User: What is the target, and where does the binder sit on it?

Target sequence: MHSLHFVAVNIRSAHNVGSLFRTADALGVAKIWLTGYTPTPEHAQVKKTALGAETSVPWEHVTDPIECLERLRRDGVRLVALEKADRSTDLADYVPVFPIALVLGNEVDGLTTMQIARCDEVVSIRQHGKKESLNVTIAAAIAAWGILNR

Starting binder sequence: QSDQRRLLRALQRLADSDSDDEEEFSERFSELADAAERYFRRRKEERGLRDAERSFMSFASLFQFALDMLRGDEEDNDRYFDDLIRFYRRLLRQ

Predicted starting complex, target first:
């Protein structure tokens, strides 16, 4: 079974969370885990941006991001951080092993070293331009499509 | 899977384009369209039309989302999206 989850770790922007729901709905992501201080669909701005996708895509809030990752691992889900790191694999070269949870970090700080250490793999999107980094929701969309459309 | 690799890299390059540089964006869109042609043609040949259509629909959704997030200008974005859809119709509806 080829299932993909999103795990949002301390995402700041309600707008980005709403966009993540639209992305998940469009691409067939099975569930979104909203962890830490990530806003949930109870927040008006998340609903406004998600445009109904929040009712189509299953989601759950978990206060402790590490607890969420541990639960998924115990359930046999492979944890894949979407982050720039020394051990990262370029998305274009990554070979998925399902089921997968794609772990998405904070807009400013990304994922902490501890959070990355809990992931089985680290995947990055290569950037060659002058942009500092892709918006997390765009990065998640590109990665999700690549993973789900082998 | 070299065709998927090339398509993903073209998509990454487009997403990395400077929002103020229309010529760069247009050039990278052309590269994306070429990579998409090879990918979806091969997918159709190997997995059939229904599978290729489903995959393209998800790709079109991704592309529309990327345009909205990267550019924000719906009028210019409509032209790029229409070009991609027109290309798909020629490729997959022969």
């Amino acid at each position: 079974m080829h299932s993909l989850h999103f795990v949002a770790v301390n995402i700041r922007s309600a707008h980005n969370v709403g966009s993540l729901f639209r992305t998940a709905d469009a691409l067939g992501v099975a569930k979104i885990w909203l962890t830490g201080y990530t806003p949930t669909p109870e927040h008006a701005q998340v609903k406004k941006t998600a445009l109904g996708a929040e009712t189509s895509v299953p989601w759950e809030h978990v206060t402790d991001p590490i607890e969420c990752l541990e639960r998924l691992r115990r359930d046999g889900v492979r944890l894949v951080a979407l982050e720039k790191a020394d051990r990262s694999t370029d998305l274009a070269d990554y070979v998925p092993v399902f089921p997968i949870a794609l772990v998405l970090g904070n807009e400013v700080d990304g994922l902490t070293t501890m959070q990355i250490a809990r992931c089985d793999e680290v995947v990055s999107i290569r950037q060659h331009g002058k942009k500092e980094s892709l918006n997390v929701t765009i990065a998640a969309a590109i990665a999700a499509w690549g993973i789900l459309n082998r | 899977q070299s065709d998927q690799r090339r398509l993903l890299r073209a998509l990454q390059r487009l997403a990395d384009s400077d929002s103020d540089d229309e010529e760069e964006f247009s050039e990278r869109f052309s590269e994306l369209a070429d990579a998409a042609e090879r990918y979806f043609r091969r997918r159709k040949e190997e997995r059939g039309l229904r599978d290729a259509e489903r995959s393209f629909m998800s790709f079109a959704s991704l592309f529309q989302f990327a345009l909205d997030m990267l550019r924000g200008d719906e009028e210019d974005n409509d032209r790029y999206f229409d070009d991609l859809i027109r290309f798909y119709r020629r490729l997959l509806r022969q």

Expert: The target is a SpoU-type tRNA/rRNA methyltransferase domain protein from candidate-phylum bacteria. Its site combines a largely hydrophobic helix face (Ile138, Ala141, Ile142, Trp145), the tail at Asn149 and Arg150, the loop from Ser124 to Asn135, and patches around Ala92 and Thr23. The 94-residue minibinder meets it with three helices. All structures and outcomes here are computed predictions, not laboratory measurements.

User: Binder Phe59, in helix 3, rests against target Trp145. What does F59W do?

Expert: Predicted binding is greatly reduced relative to the starting design, and the mutant cannot be placed reliably on the target. The larger indole may not fit the space beside Trp145.

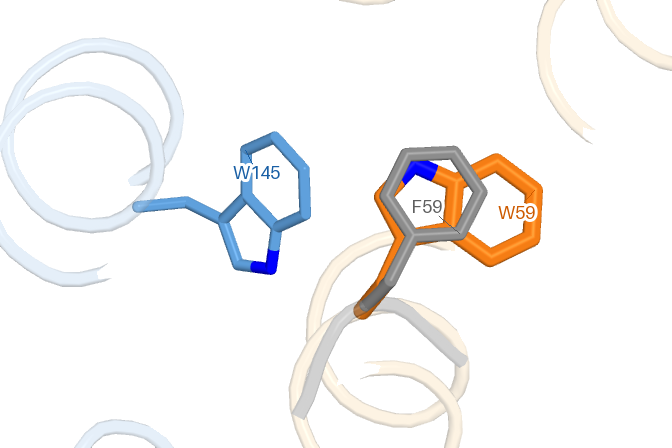
F59W near target Trp145, with the old side chain in gray, the new one in orange and the target's residues in blue. In every panel, a dashed line is a polar contact in that particular model; the description keeps to bonds found in a majority of the models.

User: What about L70G? That helix 3 leucine touches target Ile138.

Expert: It underperforms the start by a wide margin in silico, with no dependable pose. Glycine removes a hydrophobic side chain and tends to loosen helices, so either the contact or the binder's fold could suffer.

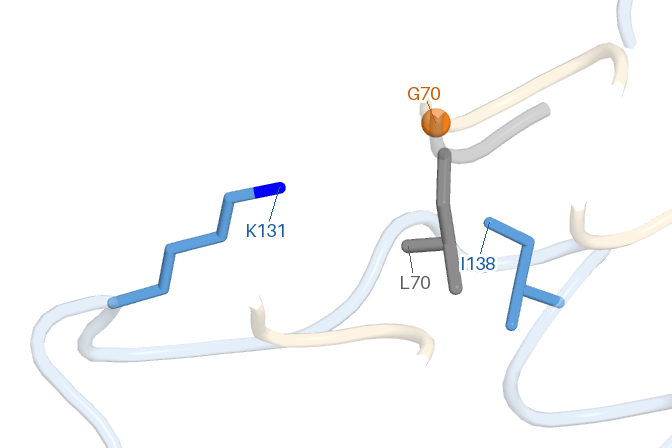
L70G with target Lys131 and Ile138.

User: Binder Tyr39, in helix 2, lies against target Trp145 and hydrogen-bonds to the Asn149 backbone. How does Y39S fare?

Expert: Predicted binding falls far below that of the start, and no convincing complex emerges. Serine keeps a hydroxyl, but it is probably too short to reach that backbone, and it has no ring to cover Trp145.

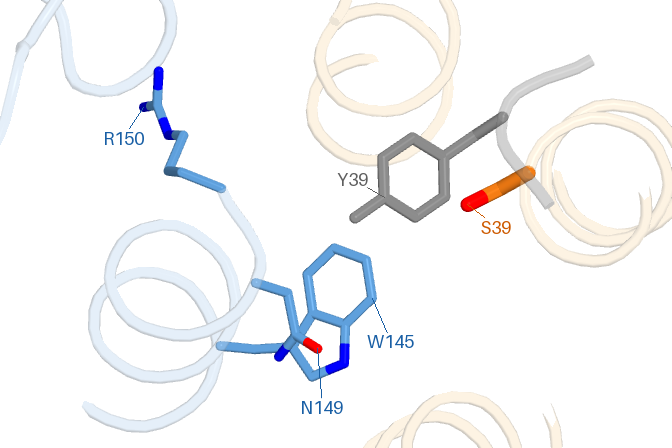
Y39S with target Trp145, Asn149 and Arg150.

User: Binder Asp16, in helix 1, hydrogen-bonds to the backbone of target Gly129. What happens with D16Y?

Expert: Predicted binding is greatly improved over the start, and this mutant becomes the running best. Tyr16 hydrogen-bonds to the backbone of target Ile125 and nestles among Ile125, Arg126, Gln127, Lys131, Ser133 and Leu134. The ring seems to fill a hollow in the loop that a small, charged aspartate cannot. Elsewhere, binder Leu8 gains contact with target Ala92, binder Gln12 bonds to target Asp90, and binder Arg13 meets target His128.

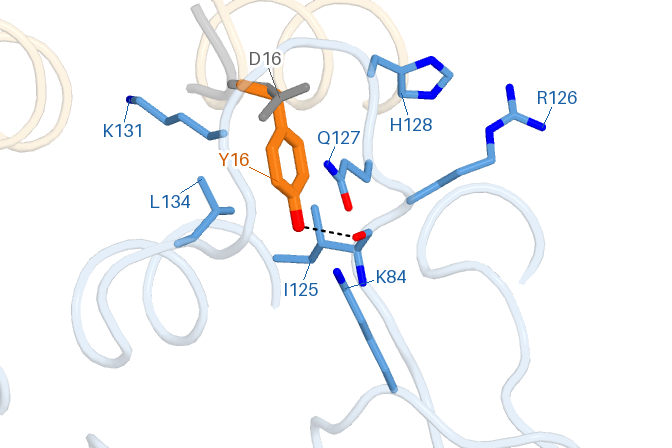
D16Y with target loop residues including Ile125, Gln127, Lys131 and Leu134.

User: With D16Y carried forward, binder Met69 in helix 3 touches target Asn135. What does M69D do?

Expert: It falls far short of the running best in silico. Asp69 sits against target Ile138 instead, and holding a charge beside that hydrophobic side chain is likely costly.

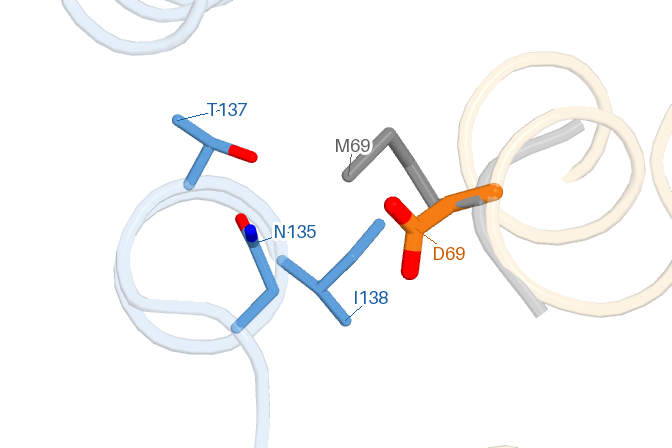
M69D with target Asn135, Thr137 and Ile138.

User: Binder Phe65, also in helix 3, contacts target Ser19, Thr137, Ile138 and Ala141. And F65A?

Expert: Predicted binding is sharply reduced. Ala65 makes no lasting contact with the target, which suggests that a methyl group cannot span the gap the ring fills.

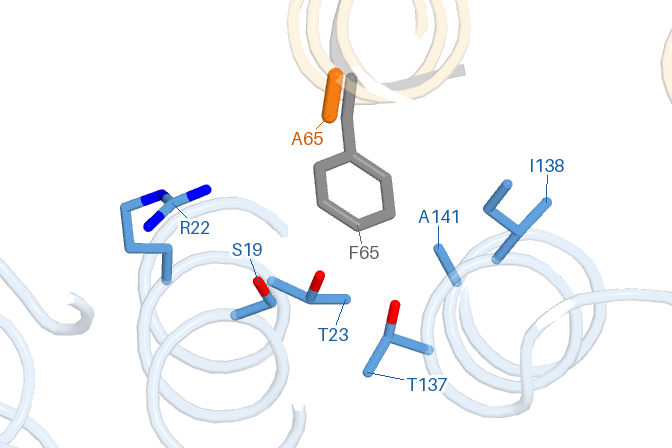
F65A with target residues including Ser19, Thr137, Ile138 and Ala141.

User: Binder Arg5, in helix 1, touches target Ala92 and forms a salt bridge with Asp93. Binder Arg43, in helix 2, hydrogen-bonds to the target's Asn149 backbone. What comes of R5E/R43G?

Expert: The pair heavily underperforms in silico, leaving the binder's placement uncertain. Glutamate could repel target Asp93, while glycine gives up the side chain that reaches Asn149. Their separate effects cannot be told apart.

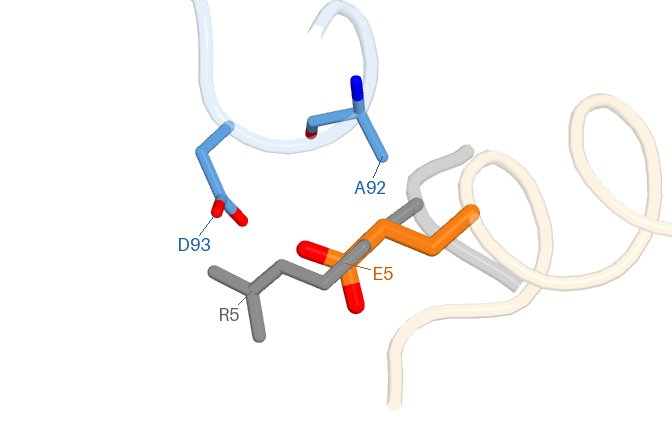
The R5E substitution with target Ala92 and Asp93.

User: How about L11F/R43Y? Binder Leu11, in helix 1, touches target Ile142, and Arg43 has that same backbone bond.

Expert: Predicted binding is greatly reduced, and there is no trustworthy pose to inspect. Phenylalanine might crowd Ile142, and tyrosine might miss the bond that arginine makes, but neither substitution is isolated here.

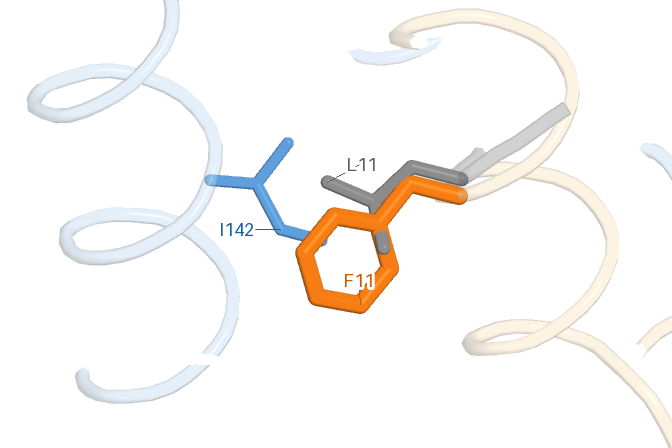
The L11F substitution with target Ile142.

User: And L11F/Y16T, which changes both the leucine on target Ile142 and the tyrosine in the target's loop?

Expert: This mutant underperforms the running best in silico. Phe11 finds no stable target contact, Thr16 touches only target Gln127, and binder Ala15 loses its backbone hydrogen bond to target Lys131. Poorer filling of the loop is a plausible cause, though Phe11 may contribute.

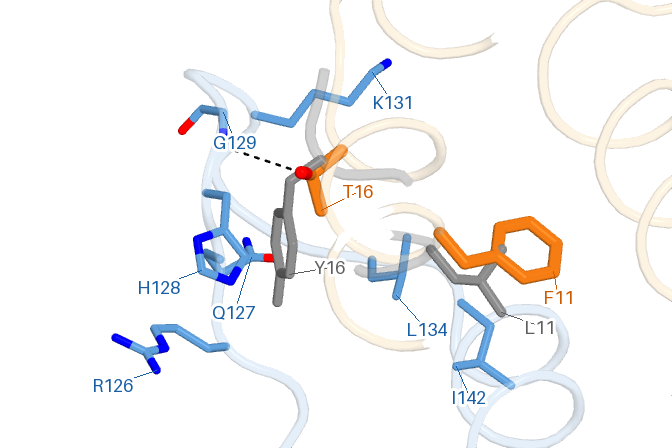
L11F/Y16T with target residues including Gln127, Lys131, Leu134 and Ile142.

User: Besides that bond to target Lys131, binder Ala15 in helix 1 touches target Leu134. What does A15Y do?

Expert: Predicted binding drops steeply, and the complex has no reliable arrangement. The helix probably runs too close to the loop here to admit a bulky ring.

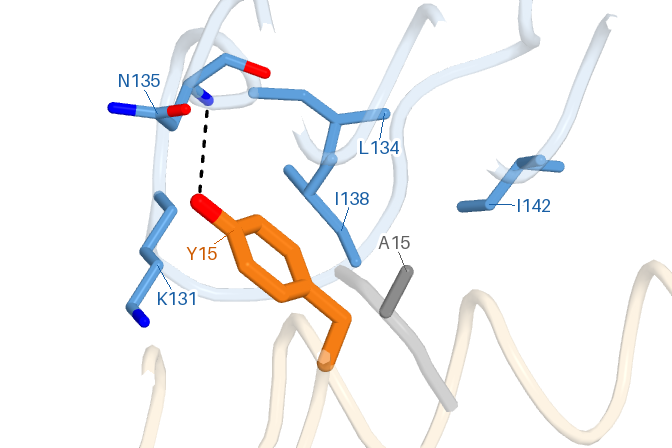
A15Y with target residues including Lys131, Leu134 and Ile138.

User: Back at binder Met69, next to target Asn135, what about M69F?

Expert: Predicted binding is essentially unchanged, so methionine stays. Phe69 keeps the Asn135 contact and also reaches target Ile138. Since aspartate touches Ile138 too, nonpolar character seems to matter more than simply making that contact.

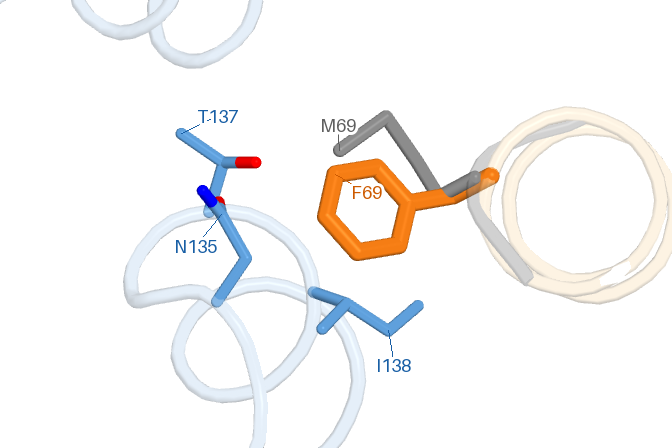
M69F with target Asn135, Thr137 and Ile138.

User: How does F65M fare, replacing the ring that lies against target Ser19, Thr137, Ile138 and Ala141?

Expert: It is about level with the running best in silico and is not kept. Met65 contacts target Thr23 instead. Unlike alanine, a long hydrophobic side chain can apparently still find a surface to rest on.

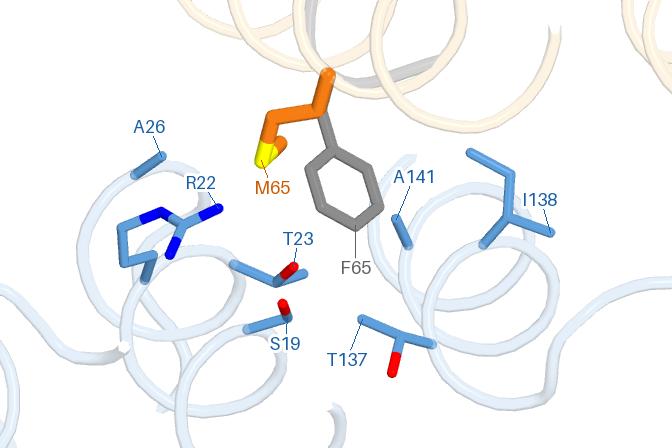
F65M with target residues including Ser19, Thr23, Ile138 and Ala141.

User: What about R43T/F65M, changing that same ring along with the arginine bonded to the target's Asn149 backbone?

Expert: Predicted binding is strongly reduced. Thr43 has no persistent target contact, Met65 again meets target Thr23, and binder Met69 picks up target Thr137. Because F65M alone is neutral, the loss points to R43T, at least in this combination. Threonine is presumably too short to reach the target's tail.

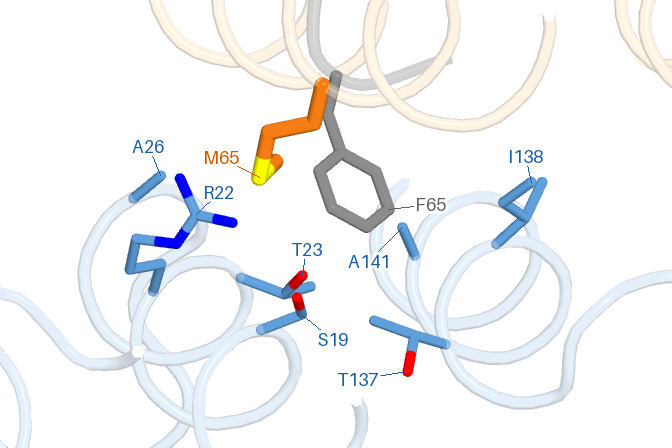
The F65M substitution of R43T/F65M, with target residues including Thr23 and Thr137.

User: Binder Arg5 lies on target Ala92 and pairs with Asp93. What does R5H do?

Expert: It underperforms in silico. His5 still touches Ala92 and hydrogen-bonds to both its backbone and Asp93, but the salt bridge is gone. Histidine is mostly uncharged, so this suggests that positive charge is useful here.

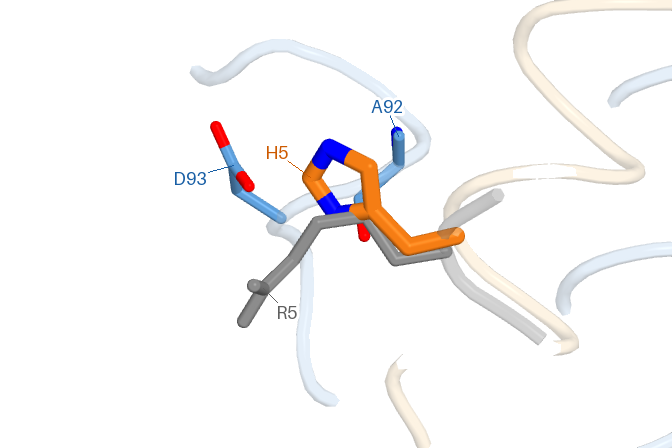
R5H with target Ala92 and Asp93.

User: In helix 1, binder Gln4 hydrogen-bonds to the backbones of target Gly146 and Asn149, and both touches and bonds to Arg150. Binder Leu8 contacts target Ala92, Trp145 and Gly146. What happens with Q4H/L8V?

Expert: The mutant outperforms the running best in silico and replaces it, so both substitutions join D16Y. His4 keeps the bond to the target's Gly146 backbone and leans on Gly146 and Arg150. Val8 sits against target Leu91 and Ala92, while binder Leu11 loses touch with target Ile142. The helix may seat more comfortably, but the contacts do not clearly explain the gain, and neither substitution can be credited alone.

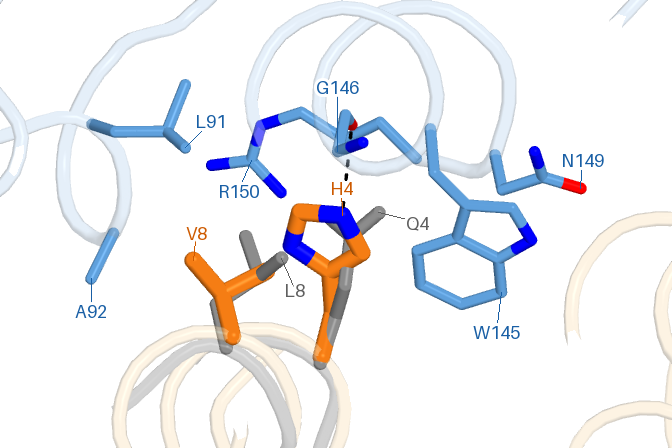
Q4H/L8V with target residues including Leu91, Ala92, Gly146 and Arg150.

User: Binder Tyr16 lies in the target's loop and bonds to its Ile125 backbone. What about Y16F?

Expert: Predicted binding is about the same, and tyrosine remains. Phe16 lacks the hydrogen bond but keeps the same loop neighbors and adds target His128. This suggests that the aromatic ring, more than the hydroxyl, supplies the benefit of D16Y.

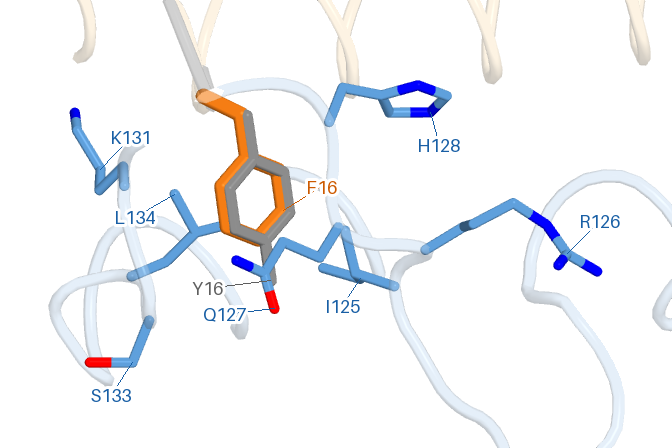
Y16F with target residues including Ile125, His128, Lys131 and Leu134.

User: Binder Leu62, in helix 3, contacts target Ala141, Ile142 and Trp145. How does L62V do?

Expert: It roughly matches the running best in silico and is not carried forward. Val62 retains those contacts and adds target Leu27. Binder Leu11 regains target Ile142, and the backbone of binder Ser55 bonds to target Trp145. This patch appears to accept either branched hydrophobic residue, with no net gain from the added contacts.

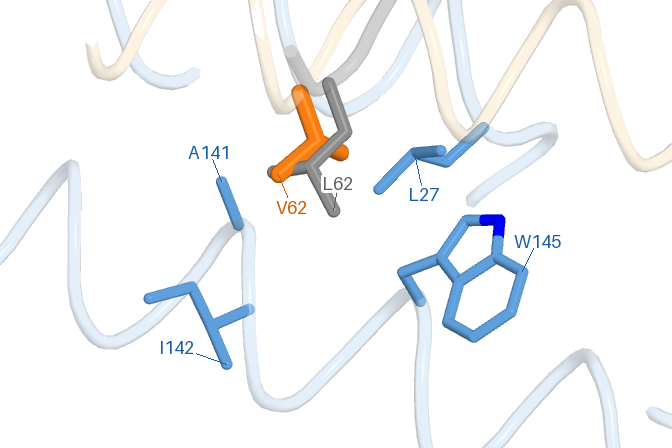
L62V with target Leu27, Ala141, Ile142 and Trp145.

User: Binder Ser55, in helix 3, hydrogen-bonds to target Asn149. What does S55A do?

Expert: Predicted binding is effectively unchanged, so serine stays. Ala55 only grazes target Trp145 and Asn149, while binder Arg43 switches its bond from the backbone of Asn149 to the side chain. That switch may compensate, or the serine's bond may simply be worth little.

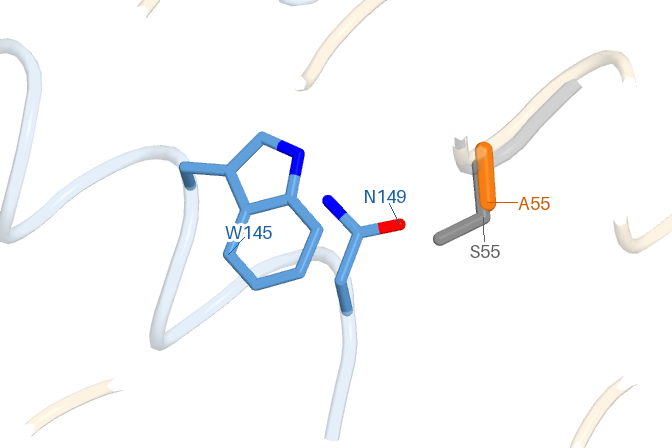
S55A with target Trp145 and Asn149.

User: Which design comes out best overall?

Expert: The Q4H/L8V/D16Y mutant, which far outperforms the start in silico and has a confidently predicted interface.

Its sequence is: QSDHRRLVRALQRLAYSDSDDEEEFSERFSELADAAERYFRRRKEERGLRDAERSFMSFASLFQFALDMLRGDEEDNDRYFDDLIRFYRRLLRQ

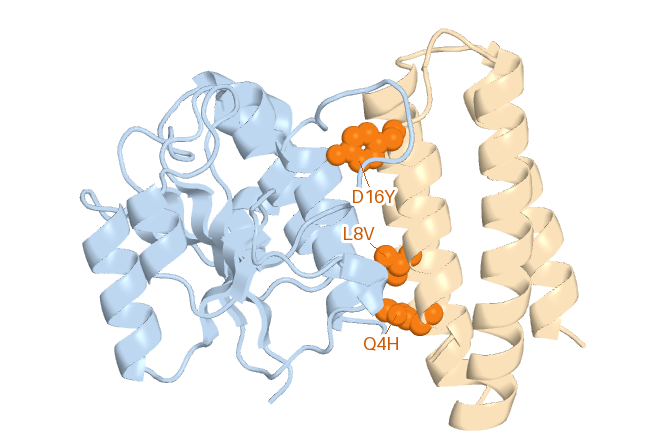
The whole final complex, with the target in pale blue, the binder in pale orange and the Q4H/L8V/D16Y side chains as orange spheres.

User: So what does this target want from a binder?

Expert: The predictions most clearly favor an aromatic ring at binder position 16, either tyrosine or phenylalanine, set into the target loop between Ile125 and Leu134, with a small residue beside it at 15. Also on helix 1, they favor Arg5 facing target Asp93, and His4 with Val8 as a pair.

Around target Trp145 and the tail, they favor keeping binder Tyr39, Phe59 and the long side chain of Arg43. Along helix 3, they favor hydrophobic residues with some latitude: leucine or valine at 62, and phenylalanine or methionine at 65 and 69. Leucine is preferred to glycine at 70, perhaps for the fold's sake, since it is not among the best design's contacts. The hydroxyl of binder Ser55 appears dispensable.

The predictions disfavor large rings at 15 or a larger one at 59, cutting back the side chains at 39, 65 or 70, a negative charge at 69, and losing the positive charge at 5. Phenylalanine at 11 is also suspect, though it appears only alongside other substitutions.